Mutations in a nanobody modelled against a bacterial AtuA-like protein

The starting design is a 126-residue nanobody (VHH) that sits against its target mainly through the CDR3 loop. The target is a bacterial AtuA-like ferredoxin-fold domain-containing protein, and its sequence here may cover just one domain. All structures and effects on binding come from computation, and none has been measured.

Target sequence: MRIQLVRIAHARGGDKGDKADLGLFAYDVATYAVLKREVSAERVAAHFAGIAKGKVECFPLDNLLALKFVLHEALDGGAARSLRSDNLGKSLAAGLLRMEIEVPDDFPLRHPGPI

Starting nanobody sequence: EVQLVESGGGLVQPGGSLRLSCAASGRTDSINAMAWFRQAPGQEREFVAGILWDGGRTLYADSVRGRFTNSRDNSKNTLYLQMNSLRAEDTAVYYCAADFTQFIEFLYHPEIYEYWGQGTLVTVSS

Here is the predicted structure of the unmutated complex.
Amino acid sequence: MRIQLVRIAHARGGDKGDKADLGLFAYDVATYAVLKREVSAERVAAHFAGIAKGKVECFPLDNLLALKFVLHEALDGGAARSLRSDNLGKSLAAGLLRMEIEVPDDFPLRHPGPI
Amino acid sequence: EVQLVESGGGLVQPGGSLRLSCAASGRTDSINAMAWFRQAPGQEREFVAGILWDGGRTLYADSVRGRFTNSRDNSKNTLYLQMNSLRAEDTAVYYCAADFTQFIEFLYHPEIYEYWGQGTLVTVSS
């Protein structure tokens, strides 16, 4: 089944200068394995196309069951500012949670969605 | 474009104290996290202590909790490590690291830090 990330994970966002710092957190090892396989830097870059102009880096943090993403040139978008984001990092974290991935049909869901 | 320079290392007896400094220069407005790591011979770098500039939150490795204290100057360009009750196992090269991260839990991970200093040697011996 195809689901938004919000159904199985939570995210945090922050920004400084023209970079954004996103954390994507799994609740258990099984979910982390799915996130690590499905949520690549390339897919995140495609998901944020038109907002983040630069590269996207992914740092797996296995002992936290988390993926860190750094979005370069994330504040270069007049579009991001024209979307009236008062908290760009938090807005990008919510945006990340809208990304859809394929999971097994009986995979445990933790949160309502879509968002 | 950030340079980090550690200082304050030296020889000290067990039970003694030492204060390390890490001076940041260049584009320091892009930094939000600074940390101390240490590396003993034959060991991997290990986290010692870290701080987020925004909010002033600090984090310590269990091995140093209660003995070491992070602090910063008013300009947020210099990180200090006050080391008290020093032990032989505290002997290492101490490295300063910096990054823009907003998240306290990422500070443990040396791989996330964009900038590193050259290190300052601390030797705890009789």
């Amino acid at each position: 089944m195809r689901i938004q990330l919000v159904r199985i994970a939570h995210a945090r966002g922050g920004d400084k200068g023209d970079k954004a710092d996103l954390g994507l957190f799994a609740y258990d090892v099984a979910t982390y394995a799915v996130l690590k396989r499905e949520v690549s830097a390339e897919r995140v870059a495609a998901h944020f196309a038109g907002i983040a102009k630069g590269k996207v880096e992914c740092f797996p943090l296995d002992n936290l069951l988390a993926l860190k993403f750094v979005l370069h040139e994330a504040l270069d978008g007049g579009a991001a500012r024209s979307l009236r984001s008062d908290n760009l990092g938090k807005s990008l974290a919510a945006g990340l949670l809208r990304m859809e991935i394929e999971v097994p049909d009986d995979f445990p869901l933790r949160h309502p969605g879509p968002i | 474009e950030v340079q980090l320079v550690e200082s304050g290392g030296g020889l000290v007896q067990p039970g003694g104290s030492l204060r390390l400094s890490c001076a940041a220069s260049g584009r320091t407005d892009s930094i939000n996290a600074m940390a101390w790591f240490r590396q003993a011979p034959g060991q991997e770098r290990e986290f010692v202590a870290g701080i987020l500039w925004d909010g002033g939150r600090t984090l310590y490795a269990d091995s140093v909790r209660g003995r070491f204290t992070n602090s910063r100057d008013n300009s947020k360009n210099t990180l200090y490590l006050q080391m008290n009750s020093l032990r032989a196992e505290d002997t290492a090269v101490y490295y300063c690291a910096a990054d823009f991260t907003q998240f306290i839990e990422f500070l443990y991970h040396p791989e996330i830090y964009e900038y590193w200093g050259q290190g300052t040697l601390v030797t705890v011996s009789s």

Residues are numbered sequentially along each chain, not by an antibody scheme. In the starting model, nanobody F100 rests on target K19, A20, D21 and V70, while T101 and the backbone of Q102 hydrogen-bond to target D21. Nanobody F103 covers target R12, G13, D21 and L22, and F106 lies against target F25, L61, L64 and K68. Further along CDR3, H109 touches target L61 and hydrogen-bonds to N63, and I112 leans on target K68. Salt bridges join nanobody D99, E105 and E114 to target K68, R12 and K19, respectively. From CDR1, N32 meets target K16.

Each design is compared with its parent, the highest-ranked sequence at that point. All mutations are in the nanobody.

Design 1. For the S30T+Y108Q variant, binding to the target probably improves. In CDR1, T30 only grazes target K16, as S30 does, despite its extra methyl group. In CDR3, neither Y108 nor the smaller Q108 makes a lasting contact with the target. The contacts do not explain the gain, and neither mutation can be credited alone. Both are carried forward in the new parent.

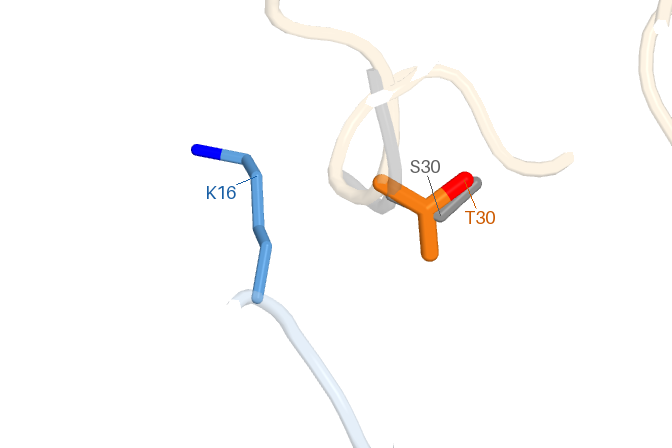
S30T beside target K16, with the old side chain in gray, the new one in orange and target residues in blue. Dashes in these pictures mark polar contacts in a single prediction; the discussion ignores those that don't recur across predictions.

Design 2. The E114K variant's affinity probably sinks far below the parent's. E114, near the end of CDR3, forms a salt bridge with target K19. Lysine reverses the charge, and the variant has no reliably modelled position on the target. Losing the ion pair may contribute in this particular background, but there are no new contacts from which to establish a cause. The parent is retained.

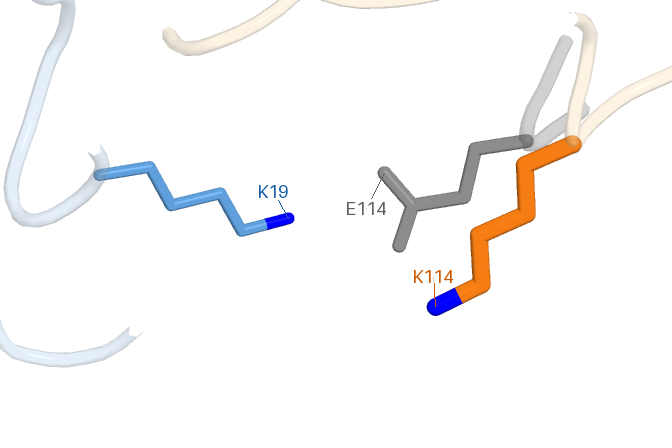
E114K shown with target K19.

Design 3. In silico, G55D looks neutral for binding. This CDR2 position has no persistent contact with the target as either glycine or aspartate, so the added carboxylate finds no partner there. Elsewhere, the hydrogen bond from nanobody H109 to target N63 disappears at no evident cost. The mutation is not adopted here.

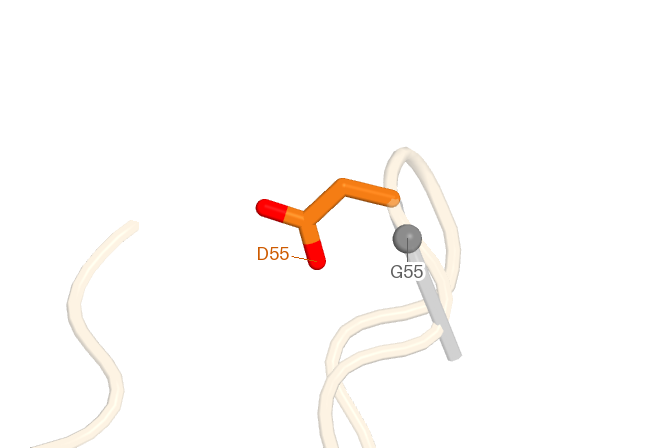
G55D, with no target residue near enough to be drawn.

Design 4. I31T+G55D+E114K is predicted to enhance binding greatly. In CDR1, the light touch of I31 on target K16 is lost with threonine, and nanobody D55 still makes no stable contact. Position 114 changes partners: in place of the glutamate's bridge to target K19, the lysine pairs with target E57, although it also lies near the like charge of target K55. Elsewhere, nanobody T30 now meets target K19, Q102 meets target D15, and the F100 backbone hydrogen-bonds to target K68, while the bridge from nanobody D99 to K68 is lost.

E114K alone is strongly unfavorable in the predictions and G55D alone is neutral, so these mutations seem to depend on their context, perhaps through a small resettling of the interface. I31T is not tested alone and cannot be given the credit. All three pass into the new parent.

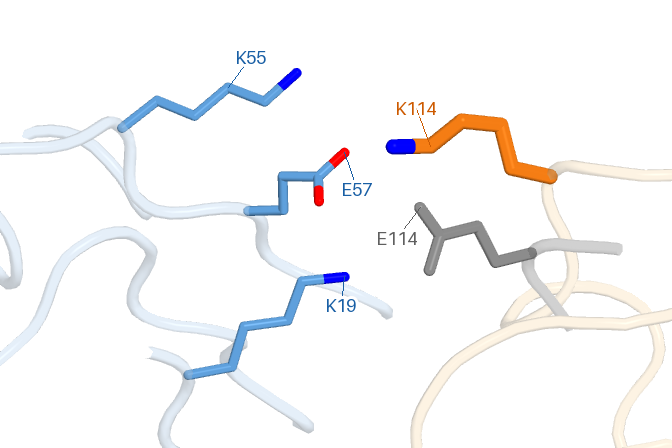
E114K shown with target K19, K55 and E57.

Design 5. With T101Y+Q102G+F103N applied, modelled binding is sharply reduced. In the parent, T101 and the Q102 backbone hydrogen-bond to target D21, Q102 also lies along target G14 and D15 and bonds to the D15 backbone, and F103 covers target R12, G13 and D21. The variant cannot be placed with confidence. It exchanges a small hydroxyl-bearing residue for a bulky ring, removes a side chain, and makes a hydrophobic position polar. Any of these could disturb the fit against the target's strands, and their effects cannot be separated. The parent stands.

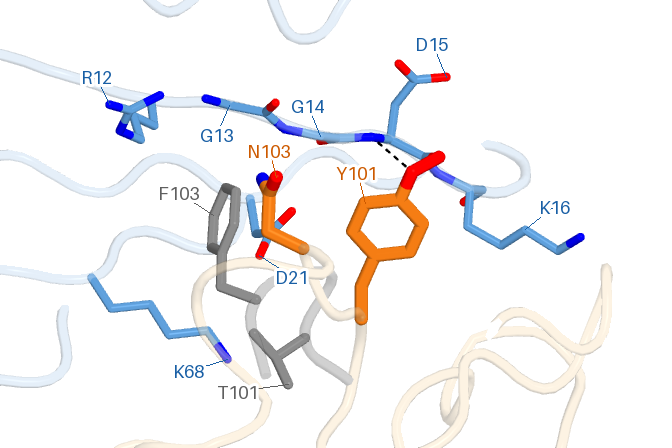
T101Y and F103N shown with target R12, G13, G14, D15, K16, D21 and K68.

Design 6. F100Y is expected to weaken affinity for the target. Tyrosine preserves the CDR3 phenylalanine's contacts with target K19, A20, D21 and V70, as well as the backbone hydrogen bond to K68. It even adds a hydrogen bond to the K19 backbone, but nanobody Q102 loses its bond to the backbone of target D15. Accommodating the hydroxyl may shift the loop or cost more in shed water than the new bond returns. F100 is kept.

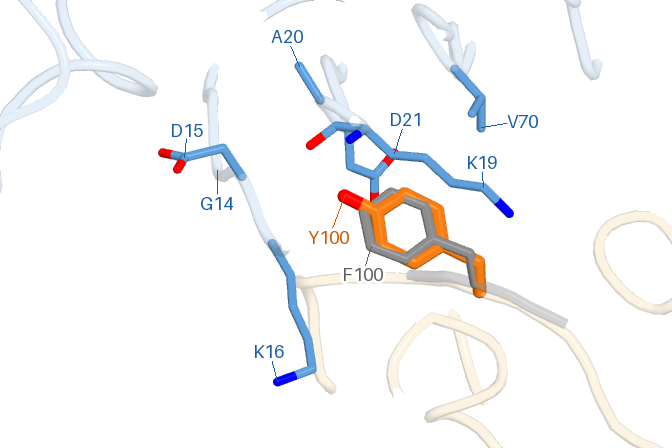
F100Y shown with target G14, D15, K16, K19, A20, D21 and V70.

Design 7. For the F100R variant, binding probably deteriorates severely. No dependable complex is obtained once arginine replaces the ring that lies on target K19, A20, D21 and V70. A flexible, positively charged side chain is presumably a poor match for the nonpolar A20 and V70 and the nearby lysine. Together with F100Y, this suggests that the site prefers an entirely nonpolar side chain. The parent is unchanged.

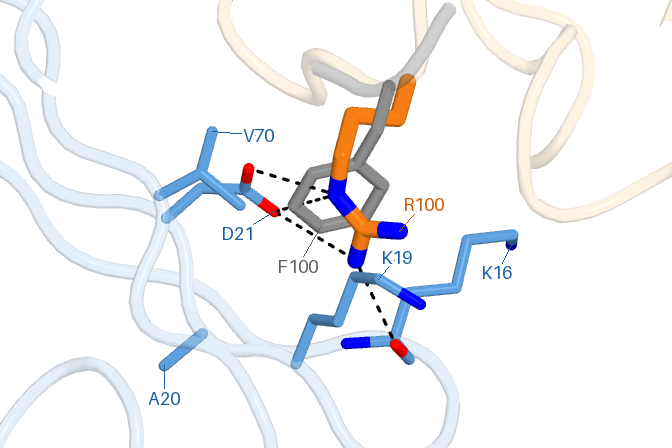
F100R shown with target K16, K19, A20, D21 and V70.

Design 8. The D29Y variant's predicted affinity falls well below the parent's. D29, in CDR1, only brushes target K16, yet with tyrosine the nanobody's placement becomes uncertain. So slight a contact does not account for the size of the effect. The aspartate might offer a useful negative charge near the lysine or help shape CDR1, and it is retained.

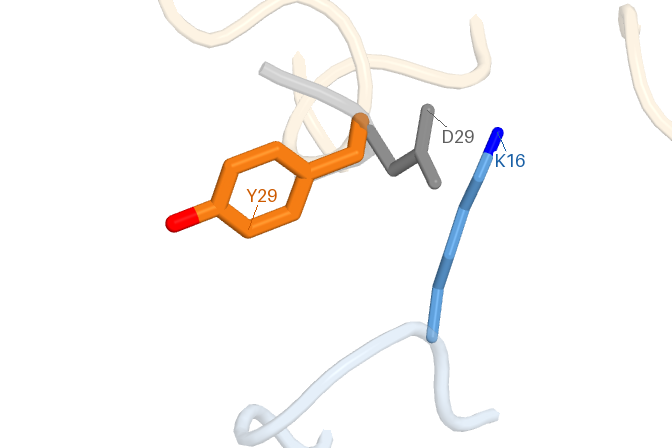
D29Y beside target K16.

Design 9. By computation, F103S looks like a major setback for binding. Whereas the phenylalanine spans target R12, G13 and D21, serine makes only a glancing contact with D21, and neighboring nanobody Q102 no longer rests against that residue. Glycine leaves a strand's surface open for a partner's side chain to cover, and serine is probably too small and polar to do so. The mutation is discarded.

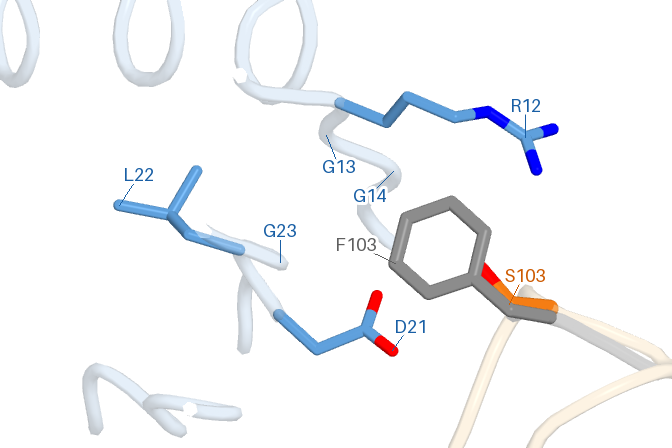
F103S shown with target R12, G13, G14, D21, L22 and G23.

Design 10. H109M is predicted to enhance binding. In this parent, the CDR3 histidine contacts target L61 and L64. Methionine keeps both contacts and also reaches N63, which shares a helix with L64, while nanobody I112 gains a contact with target L61. A flexible, nonpolar side chain is chemically suited to these leucines, but the benefit could equally come from removing an awkwardly placed imidazole ring. This design becomes the parent.

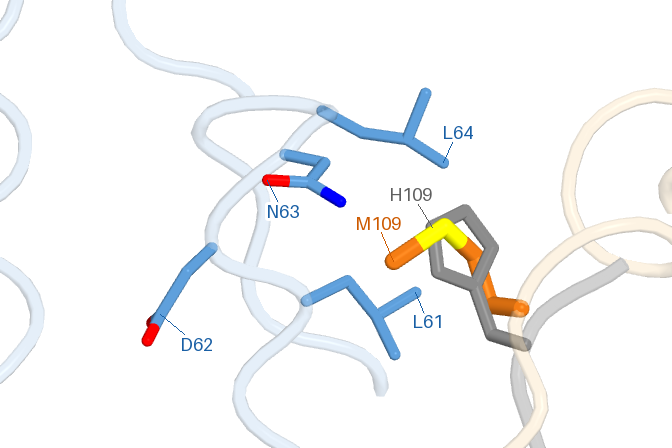
H109M shown with target L61, D62, N63 and L64.

Design 11. With F103R+E105A applied, binding is presumably much reduced. In the parent, F103 lies on target R12, G13, D21 and L22, and E105 forms a salt bridge with R12. The variant yields no trustworthy arrangement of the two proteins. It both removes the acidic partner of target R12 and introduces a positive charge beside it, which is plausibly unfavorable, though the share of each mutation is unknown. Neither is kept.

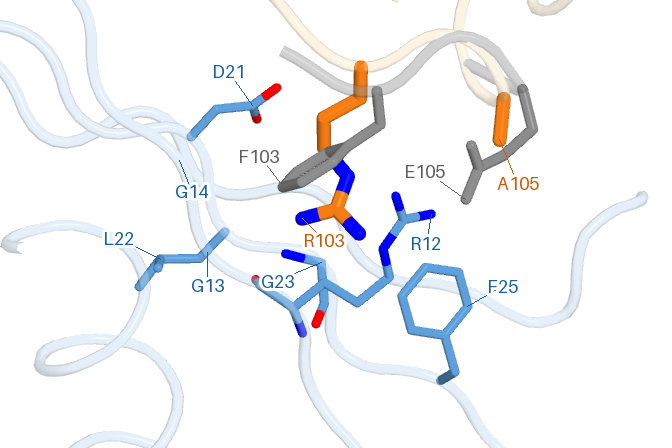
F103R+E105A, laid onto the parent's pose, with target R12, G13, G14, D21, L22, G23 and F25.

Design 12. F103K is expected to weaken affinity greatly. The ring's contacts with target R12, G13, D21 and L22 give way to a complex too uncertain to interpret. Lysine might in principle pair with target D21, but it would also bring a like charge near R12 and sacrifice hydrophobic cover. Because E105 is intact here, a positive charge at position 103 appears damaging enough by itself. The parent remains.

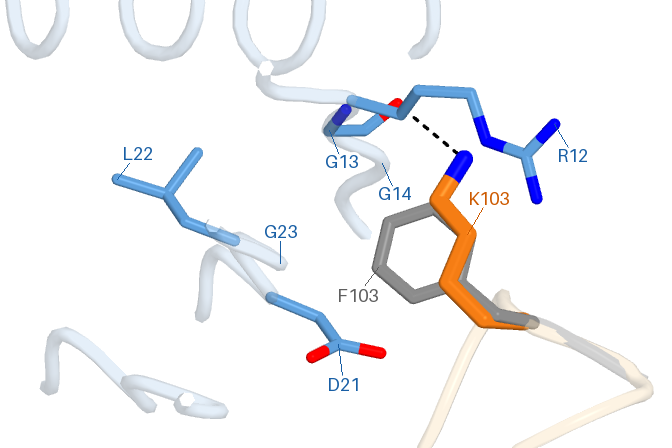
F103K shown with target R12, G13, G14, D21, L22 and G23.

Design 13. For the F103W variant, binding probably deteriorates markedly. Tryptophan is aromatic and largely nonpolar, like the phenylalanine on target R12, G13, D21 and L22, but the variant finds no well-defined seat. Its larger double ring may not fit between the loop and the target's strands, which would mean that size matters here as well as hydrophobicity. It is not carried forward.

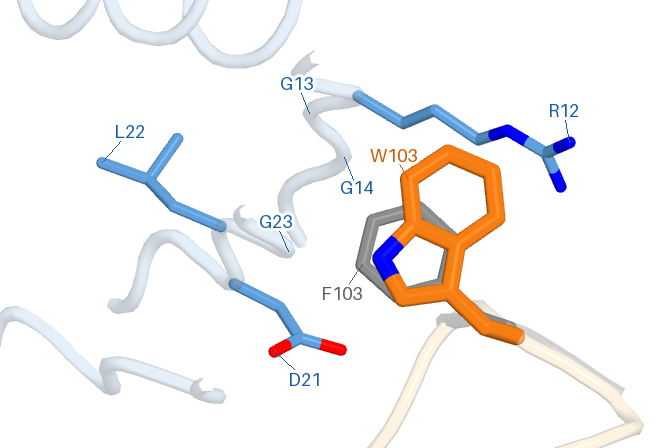
F103W shown with target R12, G13, G14, D21, L22 and G23.

Design 14. The M109S variant's affinity probably stays about level with the parent's. Serine still touches target L61 but lacks methionine's contacts with N63 and L64. Those contacts therefore seem dispensable, and the predicted gain from H109M may owe more to losing histidine than to methionine's reach. With no clear advantage for serine, M109 stays.

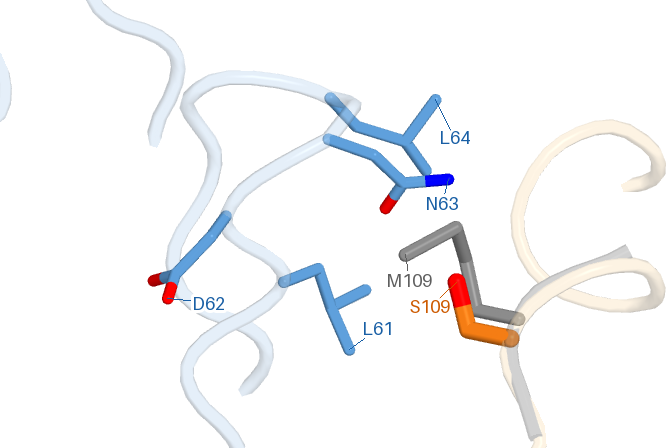
M109S shown with target L61, D62, N63 and L64.

Design 15. In silico, F103I looks like an improvement in binding. Isoleucine holds on to target D21 and L22 but gives up the ring's contacts with R12 and G13. Nanobody F106 gains a contact with target A66, while Q102 ceases to lie against target D21. A compact, branched hydrophobic residue may cover the essential surface while letting the loop settle more comfortably. This reading agrees with the poor predictions for serine, lysine and tryptophan. The mutation is adopted.

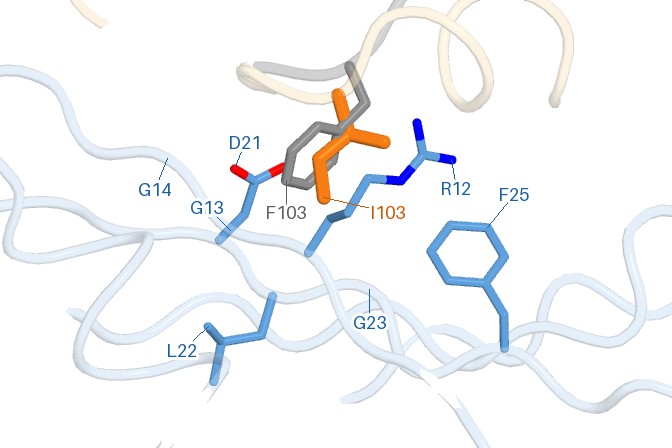
F103I shown with target R12, G13, G14, D21, L22, G23 and F25.

Design 15 is the best overall. It carries S30T+I31T+G55D+F103I+Y108Q+H109M+E114K, has a confidently modelled interface, and is predicted to bind far better than the starting design.

Final nanobody sequence: EVQLVESGGGLVQPGGSLRLSCAASGRTDTTNAMAWFRQAPGQEREFVAGILWDDGRTLYADSVRGRFTNSRDNSKNTLYLQMNSLRAEDTAVYYCAADFTQIIEFLQMPEIYKYWGQGTLVTVSS

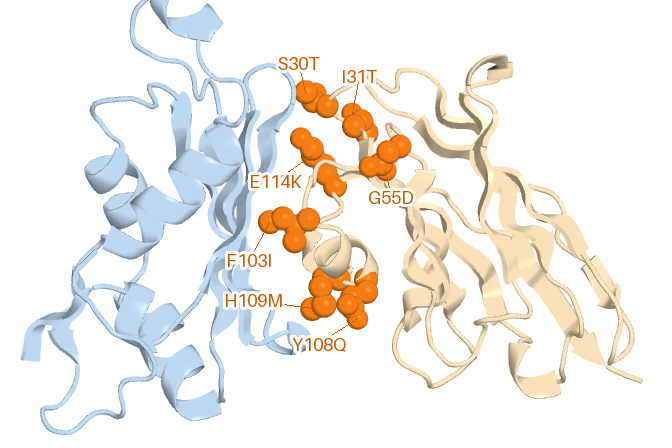
The whole final complex, with the target in pale blue, the nanobody in pale orange and the side chains that differ from the start as orange spheres.

For this target, the predictions favor a CDR3 that sets well-sized hydrophobic side chains against the strands around D21 and the patch around L61. Nanobody position 100 does best as phenylalanine, on target K19, A20 and D21, and position 103 as isoleucine, on target D21 and L22, with phenylalanine second. Between them, T101 and Q102 supply hydrogen bonds to target D21 and the D15 backbone. Nanobody F106, never varied, lies across target G23, F25, L61, L64, A66 and K68, with I112 alongside. Position 109 is more permissive, with methionine preferred to histidine and serine about as good.

Around this core, the favored design meets the target's basic residues with acidic ones: nanobody E105 pairs with target R12, D54 in CDR2 pairs with target K16, and D29 also lies against K16. The predictions argue against tyrosine at 29, tyrosine or arginine at 100, and small polar, positively charged or oversized residues at 103. They favor lysine at 114 only as introduced together with T31 and D55, and its bridge to target E57 is not among the final model's main contacts.